Mutating a minibinder against an MD-2-related lipid-recognition protein

The target was an MD-2-related lipid-recognition domain-containing protein from a viral metagenome.

Target sequence: MLPLLLAFLALSVKAQNTVRDCSSGKSLFTFVSGSLLPSPVVPGENATLSLSAEIPAGTTVADGTAKYSLSFNGIPFSPTTEDLCSQVACPLVAGPYTNSSVSVFPTGVSGKLVTKIQWFDDASTLLLCTEVTTKV

Starting binder sequence: GPEPPFFFFFFLGRNGRNKVEALRNLLEAAKEAPSPKEAEEVANLLLAVAREIERNIDDGDDDRLRERIRRYRNEARRILREAEEDDQ

The predicted pose of the binder on its target:
């Protein structure tokens, strides 16, 4: 009466999304948590990236850049950049910080997508590094 | 109101210039791919991304953007044909 159920019911082998700190402890903000939901993403449908961080006392960031570094199936692409405050609500000020944003993954492809999102202030200080991994 | 799909927030941002830049970067990666299989994978991703960008353009919106996207799609299709030939 044993293990037939364990072999087939316990294993959904679908990759889970991960959202992690990629700063190696070198960012001004402290990464607290992140998620990409639903996990796994559904191609063609909305997925929500959420993150929480702590902004240290005495901090006000009124401009900067957001840099996006993408790879697909291990193939890296040249990064792109945006003005930080076109991507998030500025000013960024001391205290608990949360952000959420919506994305759509395209249909018709499968593979592993890794996106590194780095925020910098106008003095090129690394504010936050968020690495998002999903398989589609 | 809802923003255009954030798909660009992960690696592209939300403005039209960055959408085209992303397609250009995908095309460049496909051209530099070390194997026909990798070139095919990136070209197919480019086509999928291009399709998603086009789906989110309003009627009467920027015809220049549509034309530039169409050109990148055509380039990606050429790469797919070449990858098939090299695979043989």
């Amino acid at each position: 009466m044993l293990p037939l159920l364990l072999a087939f019911l316990a294993l959904s082998v679908k990759a889970q999304n991960t959202v992690r700190d990629c700063s190696s402890g070198k960012s001004l903000f402290t990464f607290v948590s992140g998620s990409l939901l639903p996990s796994p993403v559904v191609p063609g449908e909305n997925a929500t990236l959420s993150l929480s961080a702590e902004i240290p006392a005495g901090t006000t960031v009124a401009d900067g850049t957001a840099k996006y570094s993408l790879s697909f199936n291990g193939i890296p692409f040249s990064p792109t950049t945006e003005d930080l405050c076109s991507q998030v609500a500025c000013p960024l000020v001391a205290g608990p910080y949360t952000n959420s944003s919506v994305s759509v993954f395209p249909t018709g492809v499968s593979g592993k997508l890794v996106t590194k999102i780095q925020w910098f202030d106008d003095a090129s200080t690394l504010l936050l590094c968020t690495e998002v991994t999903t398989k589609v | 109101g809802p923003e255009p799909p954030f798909f660009f927030f992960f690696f592209l941002g939300r403005n039209g210039r960055n959408k085209v830049e992303a397609l250009r970067n995908l095309l460049e990666a496909a051209k530099e791919a070390p194997s026909p299989k990798e070139a095919e994978e990136v070209a197919n991703l480019l086509l999928a991304v291009a399709r998603e960008i086009e789906r989110n353009i309003d009627d009467g919106d920027d015809d220049r953007l549509r034309e530039r996207i169409r050109r990148y799609r055509n380039e990606a299709r050429r790469i797919l044909r070449e990858a098939e030939e090299d695979d043989q």

Every structure and every change in binding described here came from a computer prediction, with nothing measured at the bench.

We began with F11→L, in the binder's N-terminal loop, and predicted affinity was essentially unchanged. The phenylalanine had rested against the target's L70, whereas the smaller leucine found no steady partner, and the binder's N25 no longer leaned on the target's S78. Apparently the ring was dispensable here. The starting design remained the baseline.

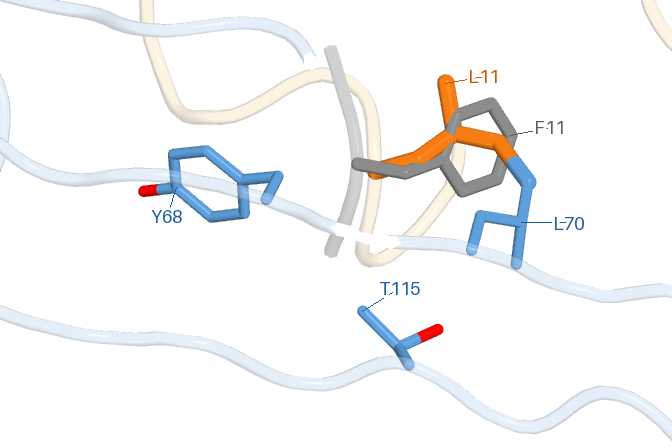
F11→L beside the target's Y68, L70 and T115, with the old side chain in gray, the new one in orange and target residues in blue. Dashes in these pictures mark polar contacts in a single prediction; some don't hold up in repeat predictions, and the text doesn't count them.

With L45→F, in the binder's second helix, computed binding went up. Leucine had sat against the target's F72 and F77. Phenylalanine kept both and reached L113 as well, while the backbone of the binder's N15 gained a hydrogen bond to the target's E82. A larger, flat ring probably filled this hydrophobic patch more completely. This variant became the baseline.

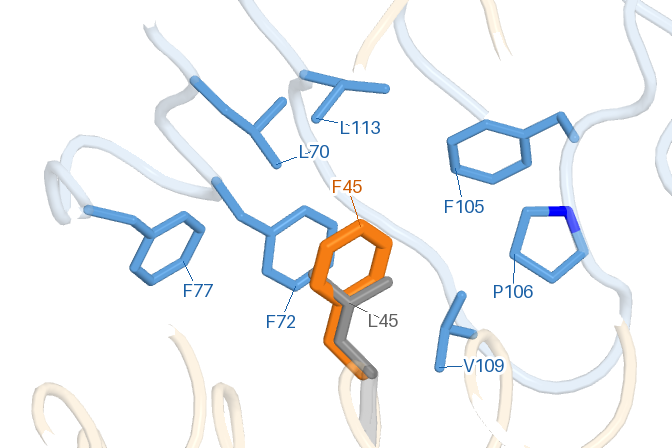
L45→F among the target's L70, F72, F77 and L113.

A48→Y, one turn along that helix, ranked far lower. Alanine had nestled against the target's P106 and V109, but tyrosine touched only P106. The binder's R51 lost its hydrogen bond to the backbone of the target's T107, and N18 lost one to the target's E82. The likely problem was space, with a bulky ring pushing the helix off a loop that a methyl group could approach closely. We kept alanine.

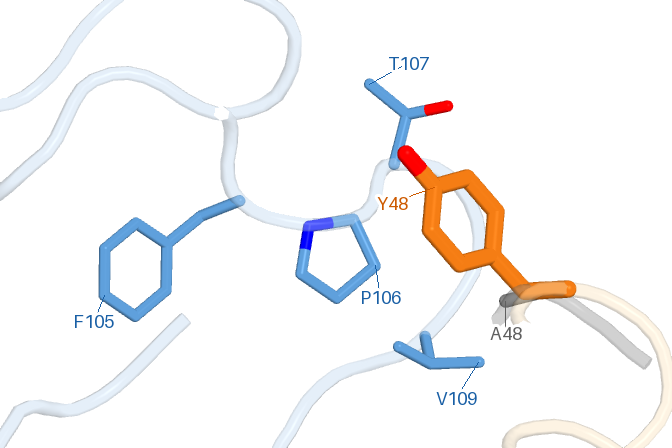
A48→Y next to the target's F105, P106, T107 and V109.

R14→T, in the binder's N-terminal loop, left the ranking about where it was. Arginine had used its backbone to hydrogen-bond to the target's E82. Threonine preserved that bond and added hydrogen bonds and packing with the target's Q87, though the binder's F10 slipped off the target's V132. The E82 bond needed no particular side chain, which may explain the tolerance. The baseline stood.

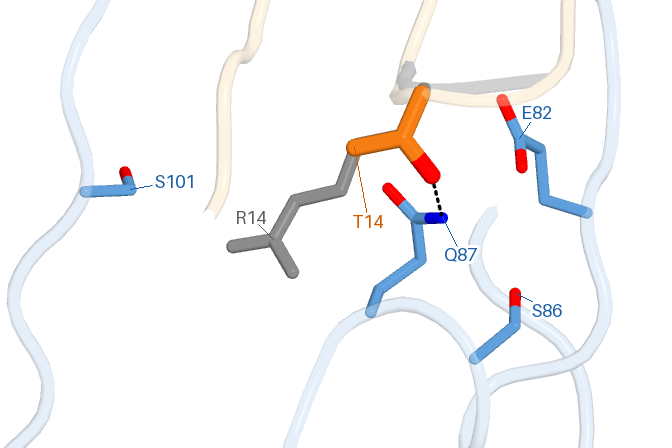
R14→T near the target's E82, S86 and Q87.

For F10→L, in the same loop, the model saw no real change in binding. The ring had lain across the target's L36, S103, L113, T115 and V132. Leucine kept S103 and V132 and picked up F105, while the binder's neighboring F9 settled against the target's F105 and P106. The loop seemed able to redistribute its greasy side chains, and the mutation was not retained.

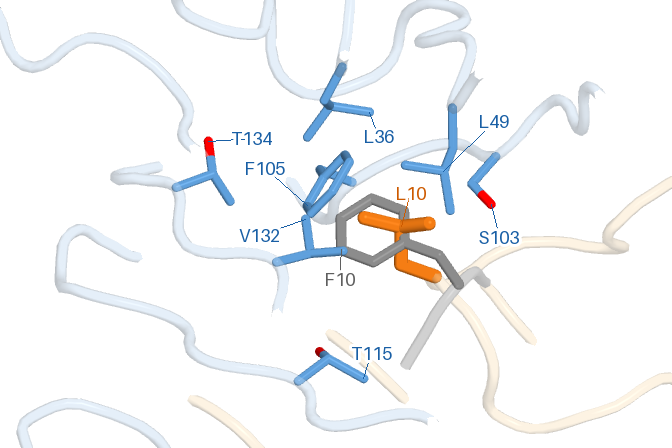
F10→L with the target's L36, S103, F105, T115 and V132.

Computed binding also held level with F8→I. In this loop position, phenylalanine had only grazed the target's V102, S103 and V104, and isoleucine did the same. Exchanging one hydrophobic group for another presumably mattered little where neither was well buried. We stayed with the baseline.

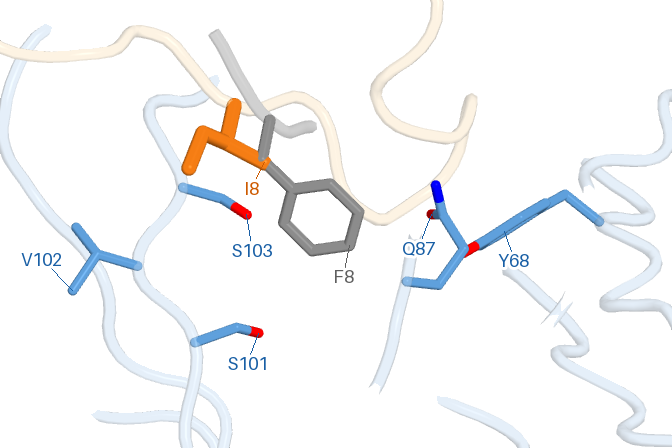
F8→I alongside the target's S101, V102 and S103.

N18→H, in the binder's first helix, was expected neither to help nor to hurt. Asparagine had hydrogen-bonded to the backbone of the target's T81, and had both bonded to and rested against E82. Histidine, which can also donate a hydrogen bond, kept the T81 bond and the packing but dropped the bond to E82. That loss seemed to cost little, and asparagine stayed.

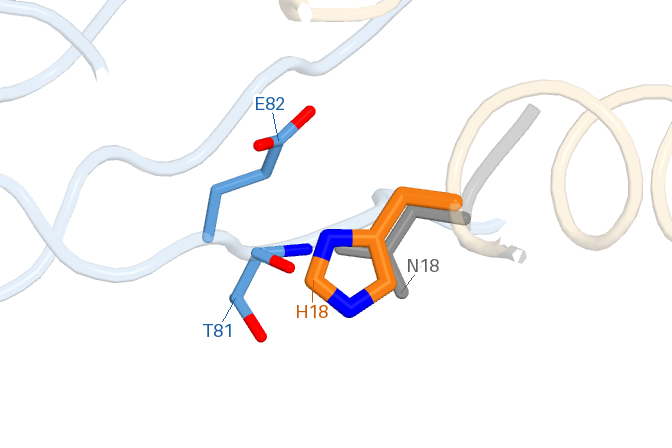
N18→H facing the target's T81 and E82.

The variant N15→D ranked about the same as the baseline. The backbone of this loop asparagine had hydrogen-bonded to the target's E82, and aspartate made no lasting contact. A negative charge beside a glutamate might have been repelled, but any penalty was too small to show. The mutation was set aside.

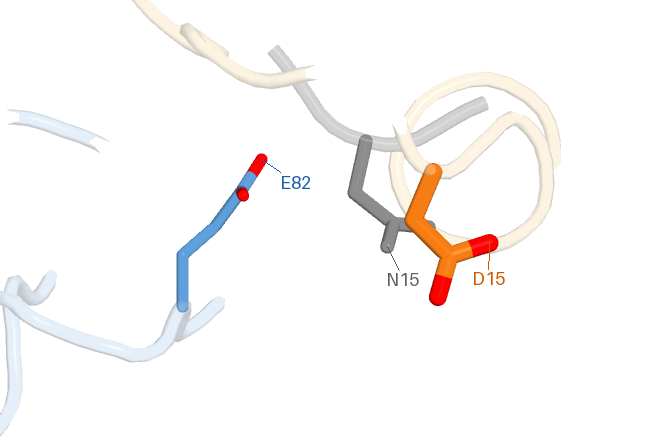
N15→D near the target's E82.

E41→R, in the second helix, made the binder far less likely to bind, by the model. In the baseline, glutamate only brushed the target's F72, N73 and I75, although it had hydrogen-bonded to N73 in the starting design. With arginine, the model could not place the binder reliably, so there were no new contacts to read. The extra length or reversed charge may have been at fault, but such light contacts did not explain so large a drop. Glutamate stayed.

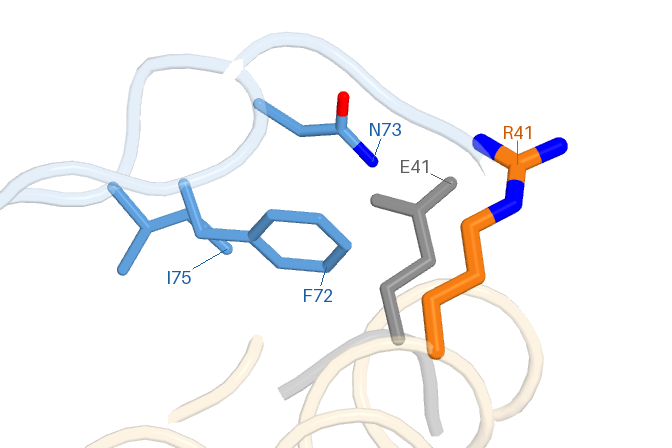
E41→R by the target's F72, N73 and I75.

Next came F8→N + F11→L + A33→L, and predicted affinity was higher. Where F8 had skimmed the surface, N8 made a backbone hydrogen bond to the target's S103. F11, by then touching the target's L70, L113 and T115, gave way to a leucine tucked against L49, S103, F105, T115 and V132. In the loop between the binder's helices, A33 had had no steady partner, but leucine reached the target's I75.

The N-terminal loop appeared to have reseated itself along the target's strand, while the binder gained a hydrophobic contact elsewhere. No single mutation could take the credit: F11→L alone had been neutral on the starting design, and the other two were not tested separately. All three went into the new baseline.

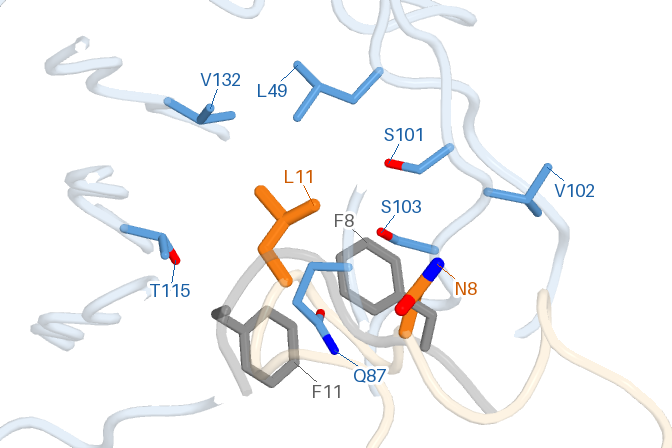
F8→N and F11→L with the target's L49, V102, S103, T115 and V132.

When we tried L33→F, computed binding fell sharply. Leucine had touched the target's I75, and phenylalanine touched F77 too. Yet the binder's L11, well away in the N-terminal loop, lost its hold on the target's L49, S103 and V132. One reading is that making room for the rigid ring shifted the whole binder, so that a local gain cost packing elsewhere. Leucine was retained.

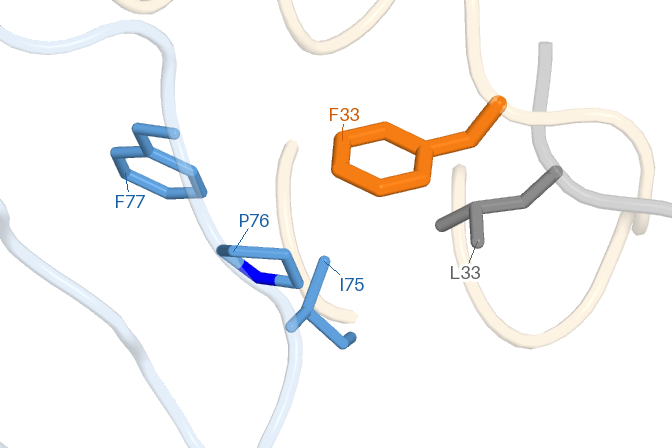
L33→F against the target's I75, P76 and F77.

L26→M, in the first helix, ranked higher. Both side chains lay against the target's F77, and the only other difference was that the binder's L11 stopped touching the target's S103, so the contacts alone did not account for the gain. Methionine is flexible and its sulfur interacts well with aromatic rings, which may have given a snugger fit. We carried it forward in the baseline.

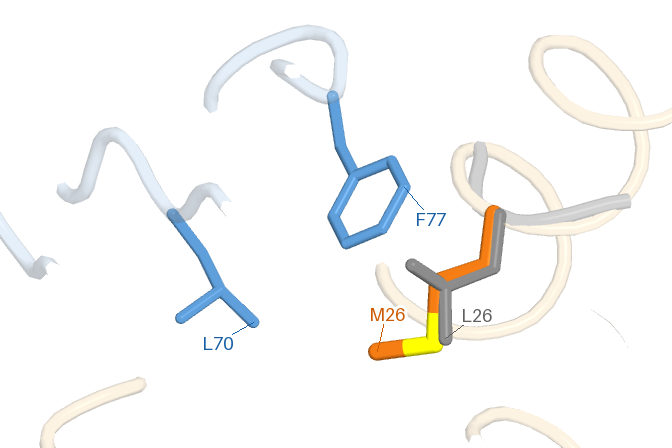
L26→M beside the target's L70 and F77.

Predicted affinity hardly moved with E38→Q, in the second helix. Glutamate and glutamine both leaned on the target's I75. That contact probably came from the carbon stem the two share, leaving the charge with little to do. The baseline kept glutamate.

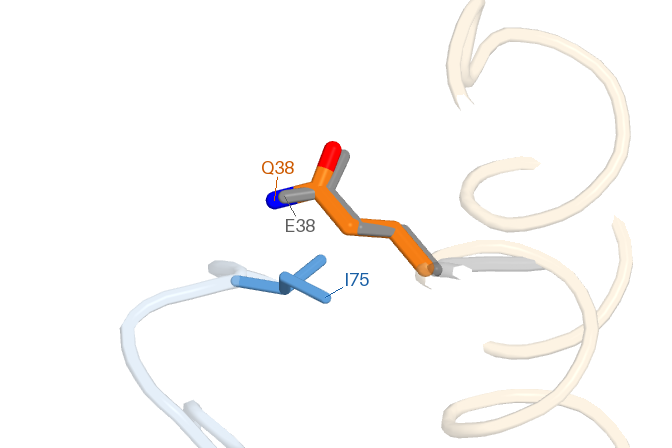
E38→Q next to the target's I75.

N18→G made no appreciable difference to computed binding. Asparagine's hydrogen bond to the backbone of the target's T81 disappeared, and glycine only skimmed T80 and E82. The binder's R14 and N15 also lost their backbone bonds to E82. In exchange, the N15 side chain bonded to the target's E82 and S86, and the binder's N25 to the backbone of the target's P79. Together with the histidine result, this suggested a forgiving polar region. We did not adopt glycine.

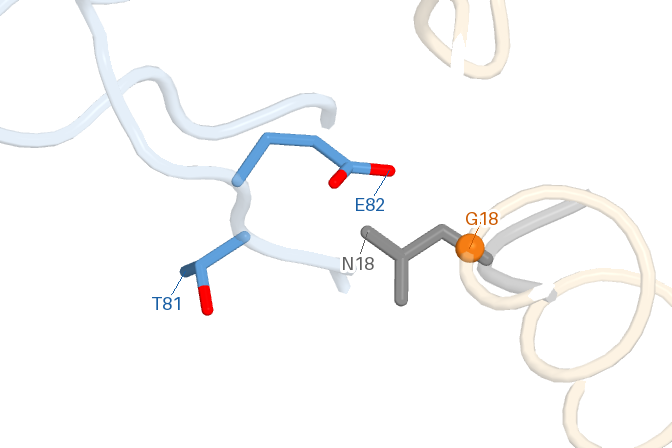
N18→G opposite the target's T81 and E82.

K31→E, in the first helix, ranked level with the baseline. Neither lysine nor glutamate made steady contact with the target, so the reversed charge was probably felt mainly by solvent. Lysine stayed.

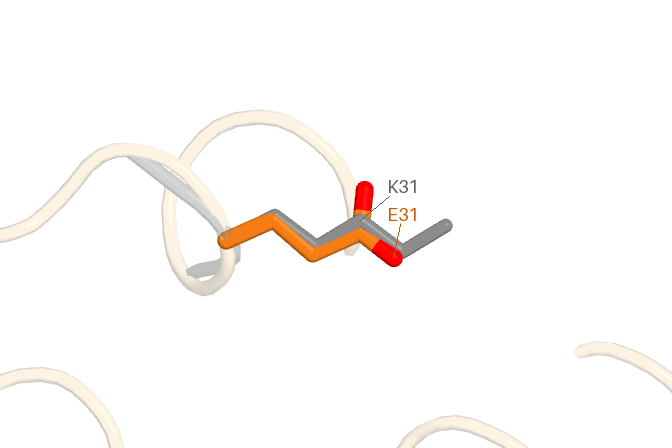
K31→E, with no target residue close enough to be drawn.

By the model, G16→P was about as likely to bind as the baseline. Neither residue engaged the target, though the binder's F9 came away from the target's V104. Position 16 opens the first helix, where proline's rigid ring is usually accommodated. The baseline was unchanged.

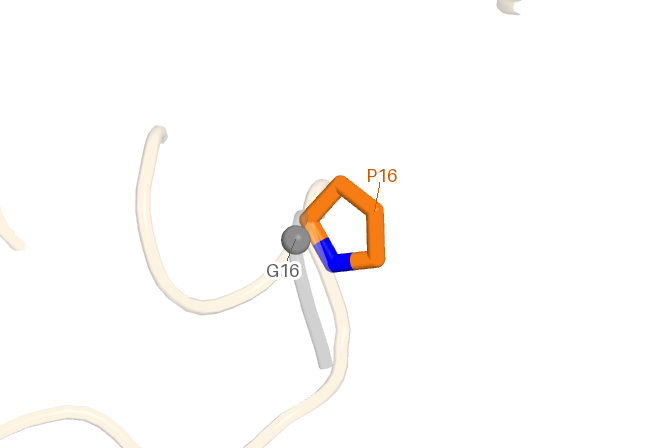
G16→P, with no target residue near enough to appear.

The best design overall therefore carried F8→N + F11→L + L26→M + A33→L + L45→F. It ranked far higher than the starting design, and its interface was predicted with confidence.

Final binder sequence: GPEPPFFNFFLLGRNGRNKVEALRNMLEAAKELPSPKEAEEVANFLLAVAREIERNIDDGDDDRLRERIRRYRNEARRILREAEEDDQ

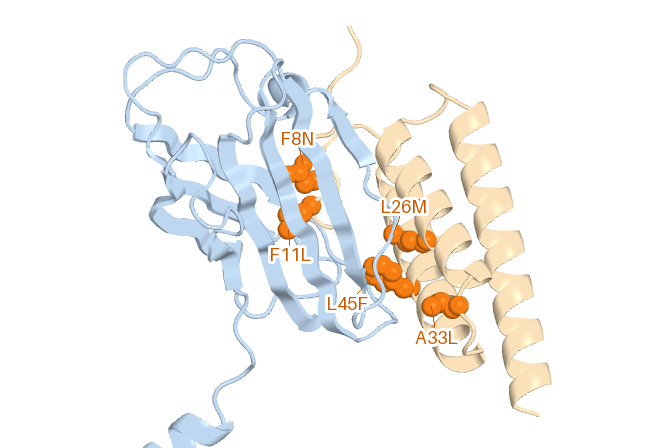
The whole final complex, with the target in pale blue, the binder in pale orange and the side chains that differ from the start as orange spheres.

So what did this target want from a binder? Above all, the predictions favored well-fitted hydrophobic side chains around its L70, F72, I75, F77 and L113. On the binder, that meant an aromatic ring at 45, a flexible methionine at 26 and leucine at 33, supported by A29 and V42. Position 48 was better small, close against the target's P106 and V109, with the binder's R51 hydrogen-bonding to the target's T107.

The favored design also laid its N-terminal loop along the target, with the N8 backbone bonding to the target's V102 and S103. Hydrophobic residues at binder positions 9 to 12 covered the target's L49, V104, F105, T115 and V132, without needing a ring at every position. The polar contacts from binder positions 14, 15 and 18 around the target's E82 tolerated each substitution tried, as did positions 16, 31 and 38. What the predictions argued against was tyrosine at 48, phenylalanine at 33 and arginine at 41, each a bigger side chain where the smaller one was expected to bind far better.